The target is arsenate reductase from Pseudomonadota: MDKMLTIYGIKNCNTMKKAMVWLDQHNVAYDFHDYKKLNISEETLREWAGQVDWTVLLNKAGTTFRRLPQEDKEELTQEKAISLMEQHPSLIKRPVVAQGGKILSIGFKEEEYKKLF

The starting design is a 65-residue minibinder: SNYSSKEKIPMDLLEMPEIERIFREVAAKYDLNNEEDRENHQWLVDDSRDLMSDAKERLKKAMAQ

Co-folded model of the target and the binder:
């Protein structure tokens, strides 16, 4: 296959480890895109927001979001959310699994992975 | 140097208590019998652990200087 699966996220994260272990155990080939090493462009984030609502991508439940200045958390729009996620990749829900630029899954649920891979 | 410089707290040292306080305040509001709250709690735990790990690393570097 000329289109590789890419799993995006942060290496030192229990949910990320569960997802990658599952893929390894099921012999699914993938590349890991570490947000902290490689960052992620606004162009990529905008492409993702064209496939899913940006509110699905943005981790508002986490401490990173809650530590943001109040003005950054107010009046969120797609463009503002994309800018925040580019500046603070920890705000992006993880894992994101994509193939050829198409999002296949966000987060880790074994039942979902069994259906997809 | 003078008295005030000895009492300054590095910003790195203030970060870890802030992360822990926010985690405790938010986690206390979740009802883990609720499915949506369980998912949000997991997102909170993963993010808080990552932030704490980064804060510990920054503190170690600051204290080594």
């Amino acid at each position: 296959m000329d289109k590789m699966l890419t799993i995006y996220g942060i290496k030192n994260c229990n949910t990320m480890k569960k997802a990658m272990v599952w893929l390894d155990q099921h012999n699914v080939a993938y590349d890991f895109h570490d947000y902290k090493k490689l960052n992620i462009s606004e162009e990529t984030l905008r492409e993702w927001a064209g496939q899913v609502d940006w509110t699905v991508l943005l981790n508002k439940a986490g401490t990173t979001f809650r530590r943001l200045p109040q003005e950054d958390k107010e009046e969120l729009t797609q463009e503002k959310a994309i800018s925040l996620m580019e500046q603070h990749p920890s705000l992006i829900k993880r894992p994101v699994v994509a193939q050829g630029g198409k999002i296949l899954s966000i987060g880790f649920k074994e039942e979902e992975y069994k259906k997809l891979f | 140097s003078n008295y005030s410089s000895k009492e300054k707290i590095p910003m790195d040292l203030l970060e870890m208590p802030e992360i822990e306080r926010i985690f405790r305040e938010v986690a206390a509001k979740y009802d883990l019998n609720n499915e949506e709250d369980r998912e949000n709690h997991q997102w909170l735990v993963d993010d808080s652990r990552d932030l704490m790990s980064d804060a510990k690393e920054r503190l170690k570097k600051a204290m080594a200087q």

The binder's first helix lies against target T63, R66 and R67. Its second helix crosses the target stretch from N59 to T64 and extends acidic side chains toward target K36 and K109. Nothing here is measured: all structures and effects on binding are predictions. Each mutant is built from, and compared with, the best design so far, called the reference.

## Mutant 1: K8L+S53A

Binder K8 sits in a loop with no stable target contact, and S53 in the second helix grazes target N12. The predicted binding call for K8L+S53A is a large loss. The mutant cannot be placed reliably on the target, which the sparse original contacts do not explain.

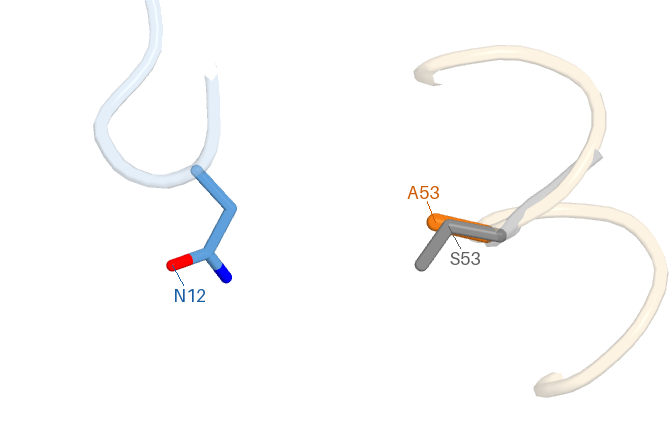
S53A beside target N12, with the old side chain gray, the new one orange and the target blue. The close-ups each come from a single predicted structure, whose polar contacts are dashed; the text counts only contacts that most of the models share.

## Mutant 2: I22V+S48D

Binder I22 in the first helix rests against target T63, R66 and R67, while S48 in the second hydrogen-bonds to target T63. With I22V+S48D, modelled binding worsens. Valine keeps the same partners, but aspartate only brushes T63, and nearby contacts shift. The lost hydrogen bond or the smaller hydrophobic side chain could be responsible.

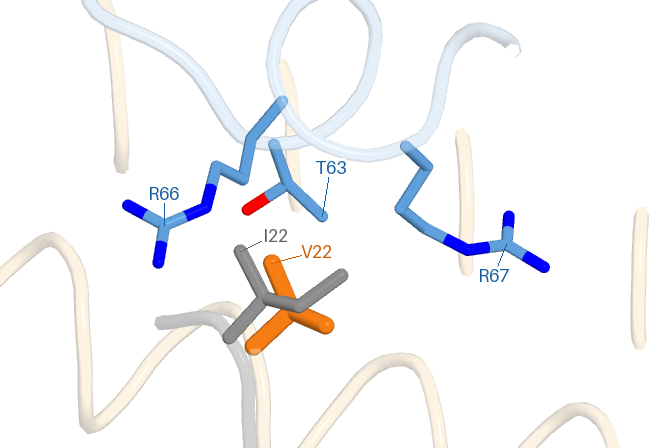
I22V with target T63, R66 and R67.

## Mutant 3: E15Y+D47Q

Binder E15 in the first helix forms a salt bridge with target R67. Binder D47 in the second lies against target G62 and hydrogen-bonds to the T63 and T64 backbone and the T64 side chain. Given E15Y+D47Q, the mutant is expected to fall far short of the reference in binding. No dependable complex emerges. Glutamine, longer and neutral, may fit those backbone groups poorly, though the tyrosine could also contribute.

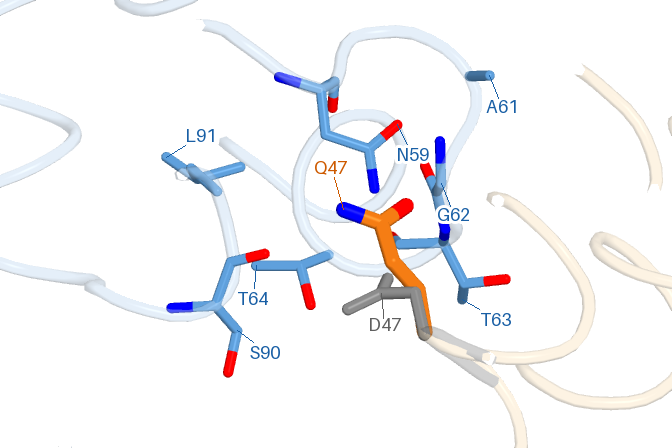
D47Q overlaid on the reference pose, near target G62, T63 and T64.

## Mutant 4: W43N+D50M

In the binder's second helix, W43 contacts target N59, K93 and G107, while D50 touches target I10, pairs with K36 and hydrogen-bonds to S90. From what the model says, W43N+D50M likely diminishes binding greatly. The bound arrangement becomes uncertain, perhaps because a broad packing surface and a salt bridge disappear together.

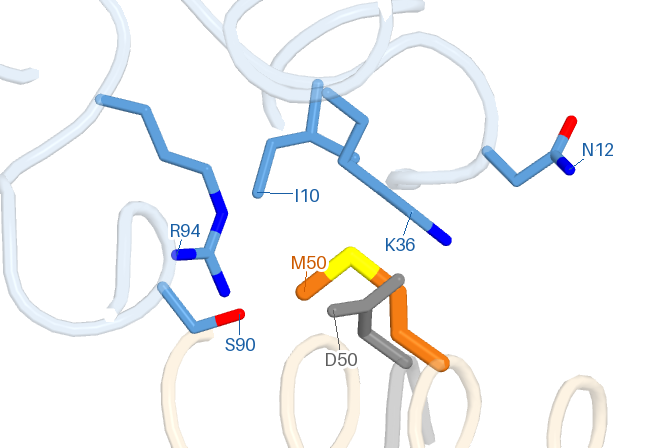
D50M with target I10, K36 and S90.

## Mutant 5: E18D+V26Q

In the binder's first helix, E18 forms a salt bridge with target R67, and V26 leans on target R66. The computed binding call for E18D+V26Q is a gain. D18 keeps the bridge, Q26 adds a hydrogen bond to R66, and binder L44 gains contact with target A61. A polar partner for the arginine may help, but neither mutation is tested alone. This mutant becomes the reference.

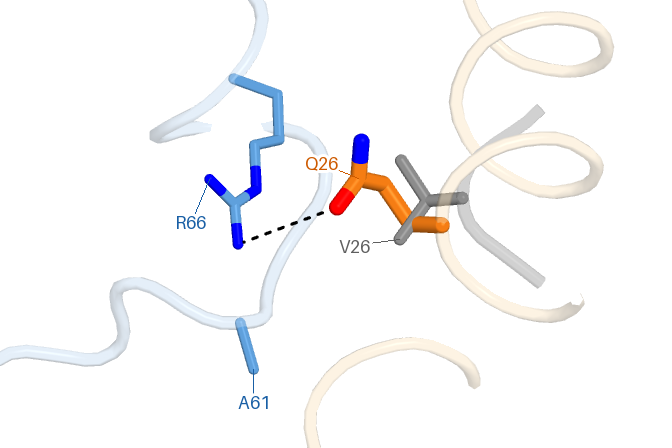
V26Q with target A61 and R66.

## Mutant 6: N40H+D47T

Binder N40 in the second helix touches target A61, and D47 bonds to target T63 and T64. For N40H+D47T, predicted binding worsens sharply. The model finds no convincing placement. Threonine probably cannot reproduce the carboxylate's hydrogen bonds, although the bulkier histidine may share the blame.

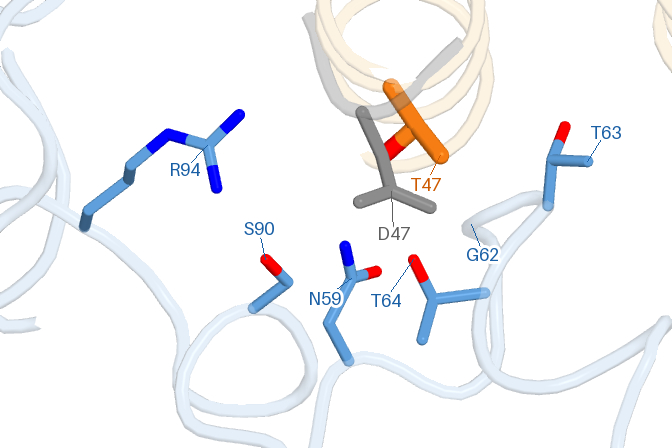
D47T overlaid on the reference pose, near target G62, T63 and T64.

## Mutant 7: S53A

In the current reference, binder S53 hydrogen-bonds to target N12. Given S53A, the mutant is expected to bind about as well as the reference, which is retained. Alanine makes no lasting contact, so that bond seems dispensable. This points to K8L, or the combination, as the trouble in mutant 1.

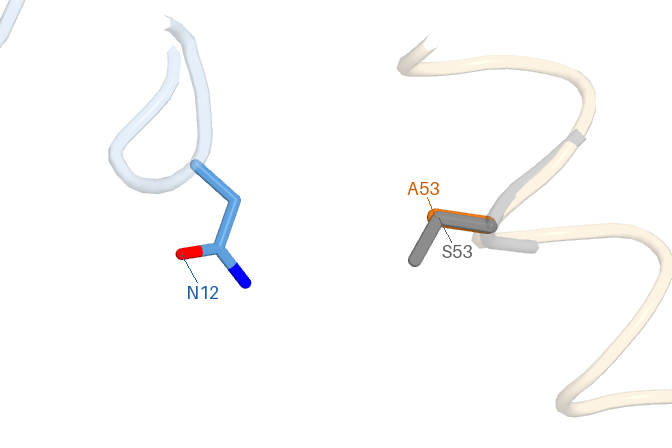
S53A beside target N12.

## Mutant 8: D47E+D50K

Binder D47 engages target G62 through T64, while D50 contacts target I10 and K36. According to the model, D47E+D50K likely weakens binding severely. No trustworthy pose remains. Glutamate keeps the charge but may overreach the backbone groups, and lysine would put a positive charge beside target K36.

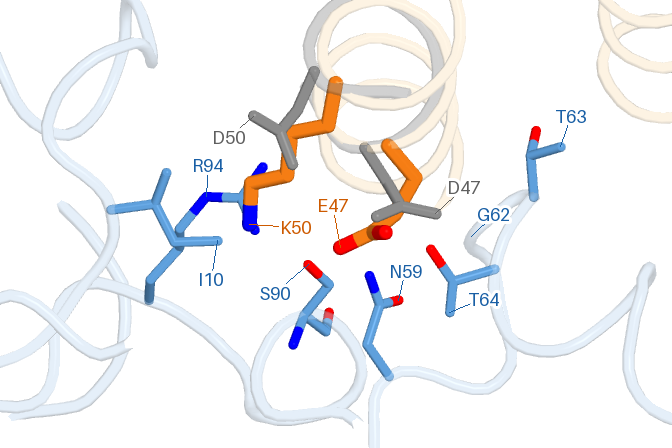
D47E+D50K overlaid on the reference pose, near target I10, T63, T64 and S90.

## Mutant 9: S5A

Binder S5 is a loop residue with no persistent target contact. The predicted binding call for S5A is essentially no change. Alanine also stays out of the interface, and the loss of contact between binder L44 and target A61 has no evident cost. The mutation is not kept.

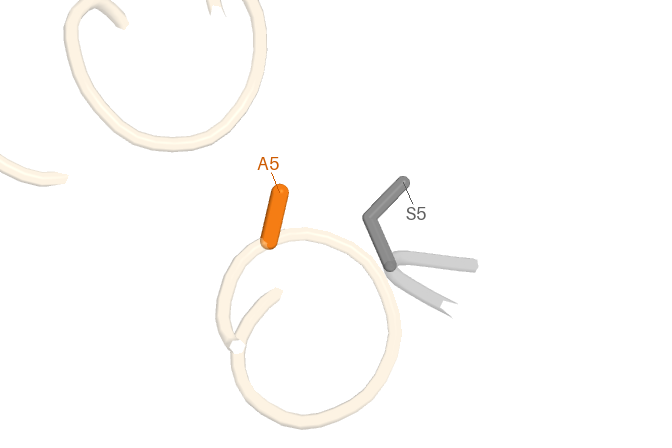
S5A, with no target residue near enough to draw.

## Mutant 10: E15Y

Binder E15 pairs with the positive charge of target R67. With E15Y alone, computed binding worsens. Tyrosine lies against R67, but the salt bridge is gone and binder I19 loses contact with that arginine. An aromatic ring appears to be a poor substitute for charge here. The loss is milder than in mutant 3, suggesting that D47Q adds harm there.

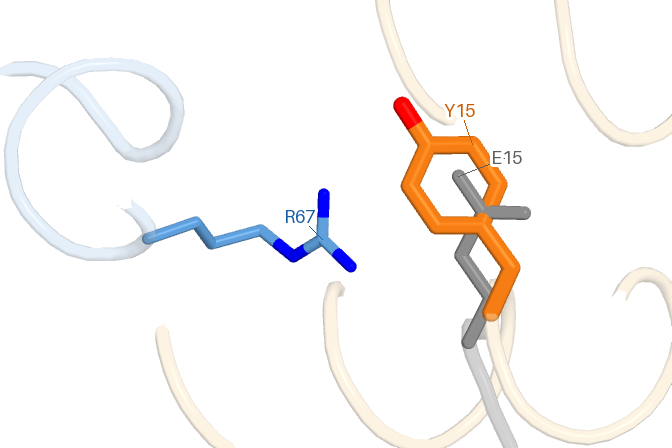
E15Y beside target R67.

## Mutant 11: W43L

Binder W43 spreads over target N59, K93, R94 and G107. Given W43L, the mutant is expected to surpass the reference in binding. Leucine contacts target N59, A61 and K93; binder I19 now reaches target T63, while binder L44 leaves target A61. A compact hydrophobic side chain may let the helices settle more comfortably. W43L is carried forward.

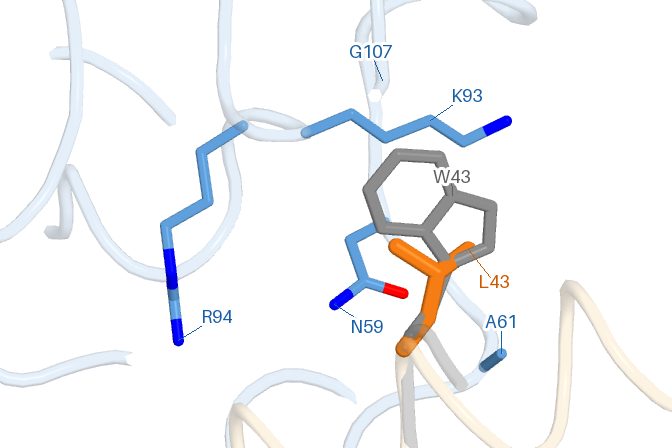
W43L with target N59, A61, K93, R94 and G107.

## Mutant 12: R49M

Binder R49 in the second helix only skims target N14. From what the model says, R49M likely has little or no effect on binding. Methionine makes the same marginal contact, so the charge seems unimportant. The reference keeps R49.

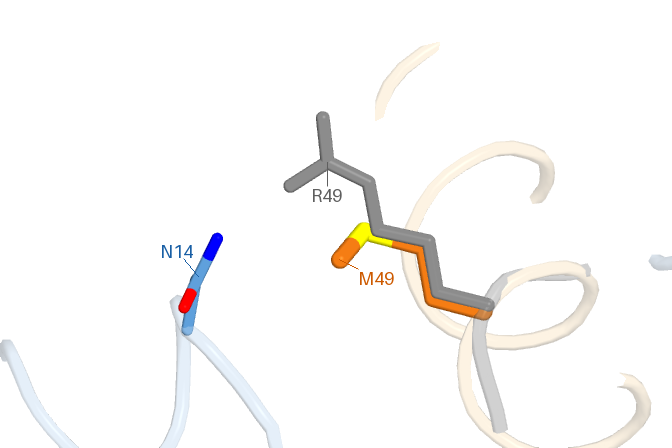
R49M beside target N14.

## Mutant 13: S48Y+D54Y

Binder S48 hydrogen-bonds to target T63, and D54, farther along the same helix, forms a salt bridge with target K36. The modelled binding call for S48Y+D54Y is a large loss. The mutant has no well-defined position on the target. Y48 may crowd T63 while Y54 gives up a charge pair, but their effects cannot be separated.

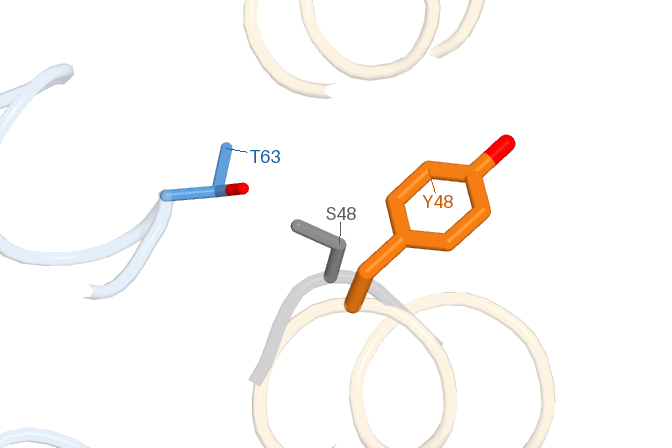
S48Y beside target T63.

## Mutant 14: D47Q+R49H

Binder D47 holds the backbone of target T63 and T64, whereas R49 lightly touches target N14. For D47Q+R49H, predicted binding deteriorates greatly, leaving no reliable complex. Since position 49 tolerates methionine, D47Q is the likelier cause, although histidine is not tested alone.

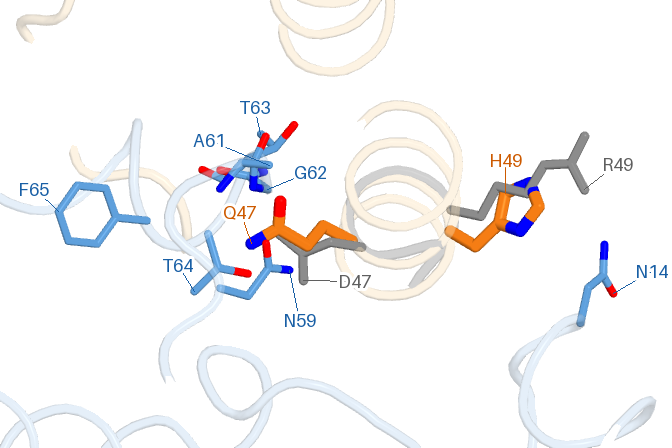
D47Q+R49H overlaid on the reference pose, near target N14, G62, T63 and T64.

## Mutant 15: Q26A+L51T

Binder Q26 touches and hydrogen-bonds to target R66, and L51 in the second helix covers target T63 and T64. Given Q26A+L51T, the mutant is expected to bind better than the reference. T51 hydrogen-bonds to both target threonines, A26 still touches target R66, and binder Y30 now bonds to that arginine. Among other shifts, binder S48 loses its bond to target T63, and binder R58 approaches the like-charged target R67. A small hydroxyl side chain plausibly suits this polar patch, but the gain belongs to the pair, and both enter the reference.

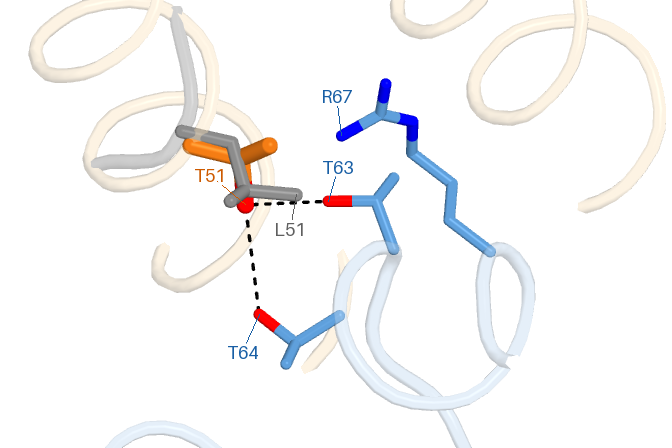
L51T with target T63, T64 and R67.

## Mutant 16: L43W+R49M

Binder L43 now rests on target K93, and R49 remains at the edge of target N14. The model indicates that L43W+R49M likely diminishes binding greatly, with no credible bound arrangement. Restoring the bulky tryptophan is the likelier cause. However, earlier designs accommodate it, and the contacts do not explain the size of this loss.

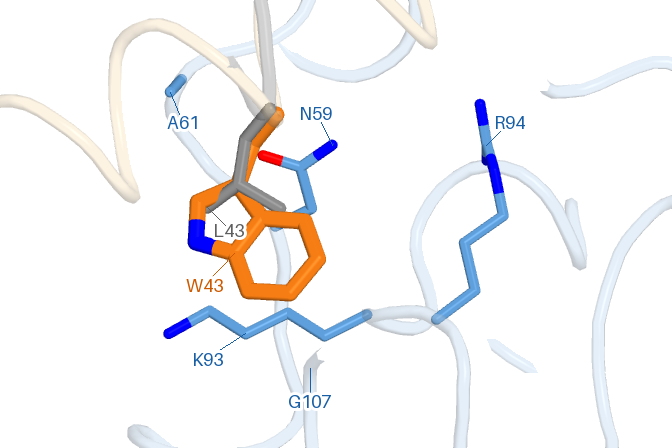
L43W with target N59, A61, K93, R94 and G107.

## The final design

The best design is mutant 15, which carries E18D+V26A+W43L+L51T relative to the start and is predicted to bind far better: SNYSSKEKIPMDLLEMPDIERIFREAAAKYDLNNEEDRENHQLLVDDSRDTMSDAKERLKKAMAQ

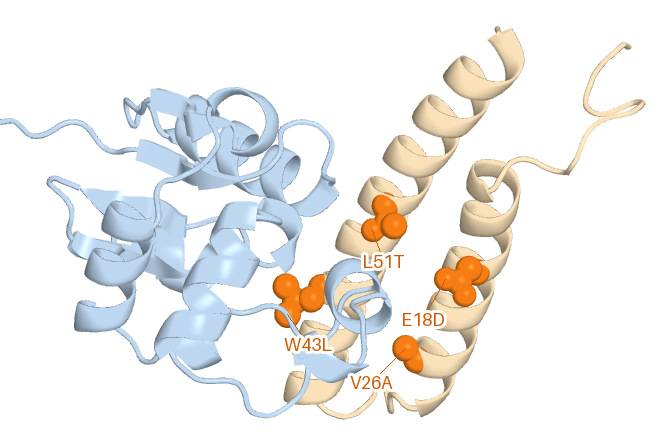
The final complex, with the target pale blue, the binder pale orange and side chains that differ from the start as orange spheres.

## What this target wants

The predictions favor small polar side chains facing target G62 through T64. Aspartate at binder position 47 appears central: every mutant replacing it fares far worse, though each carries another mutation. Threonine at 51 extends that hydrogen bonding and is favored together with alanine at 26. Binder D46, never varied, contacts target C13, T15 and R94.

Around this center, the favored design sets acids against the target's basic residues: binder E15 and D18 meet R67, D50 and D54 meet K36, and E35 and E39 meet K109. Hydrophobic contact comes from binder I19, I22, L43 and L44, with leucine preferred over tryptophan at 43.

The predictions argue against trading the acid at binder position 15 for tyrosine and, on the evidence of paired mutations only, against removing the acids at 50 or 54 or placing aspartate or tyrosine at 48. The single mutations tried at binder positions 5, 49 and 53 offer no predicted gain.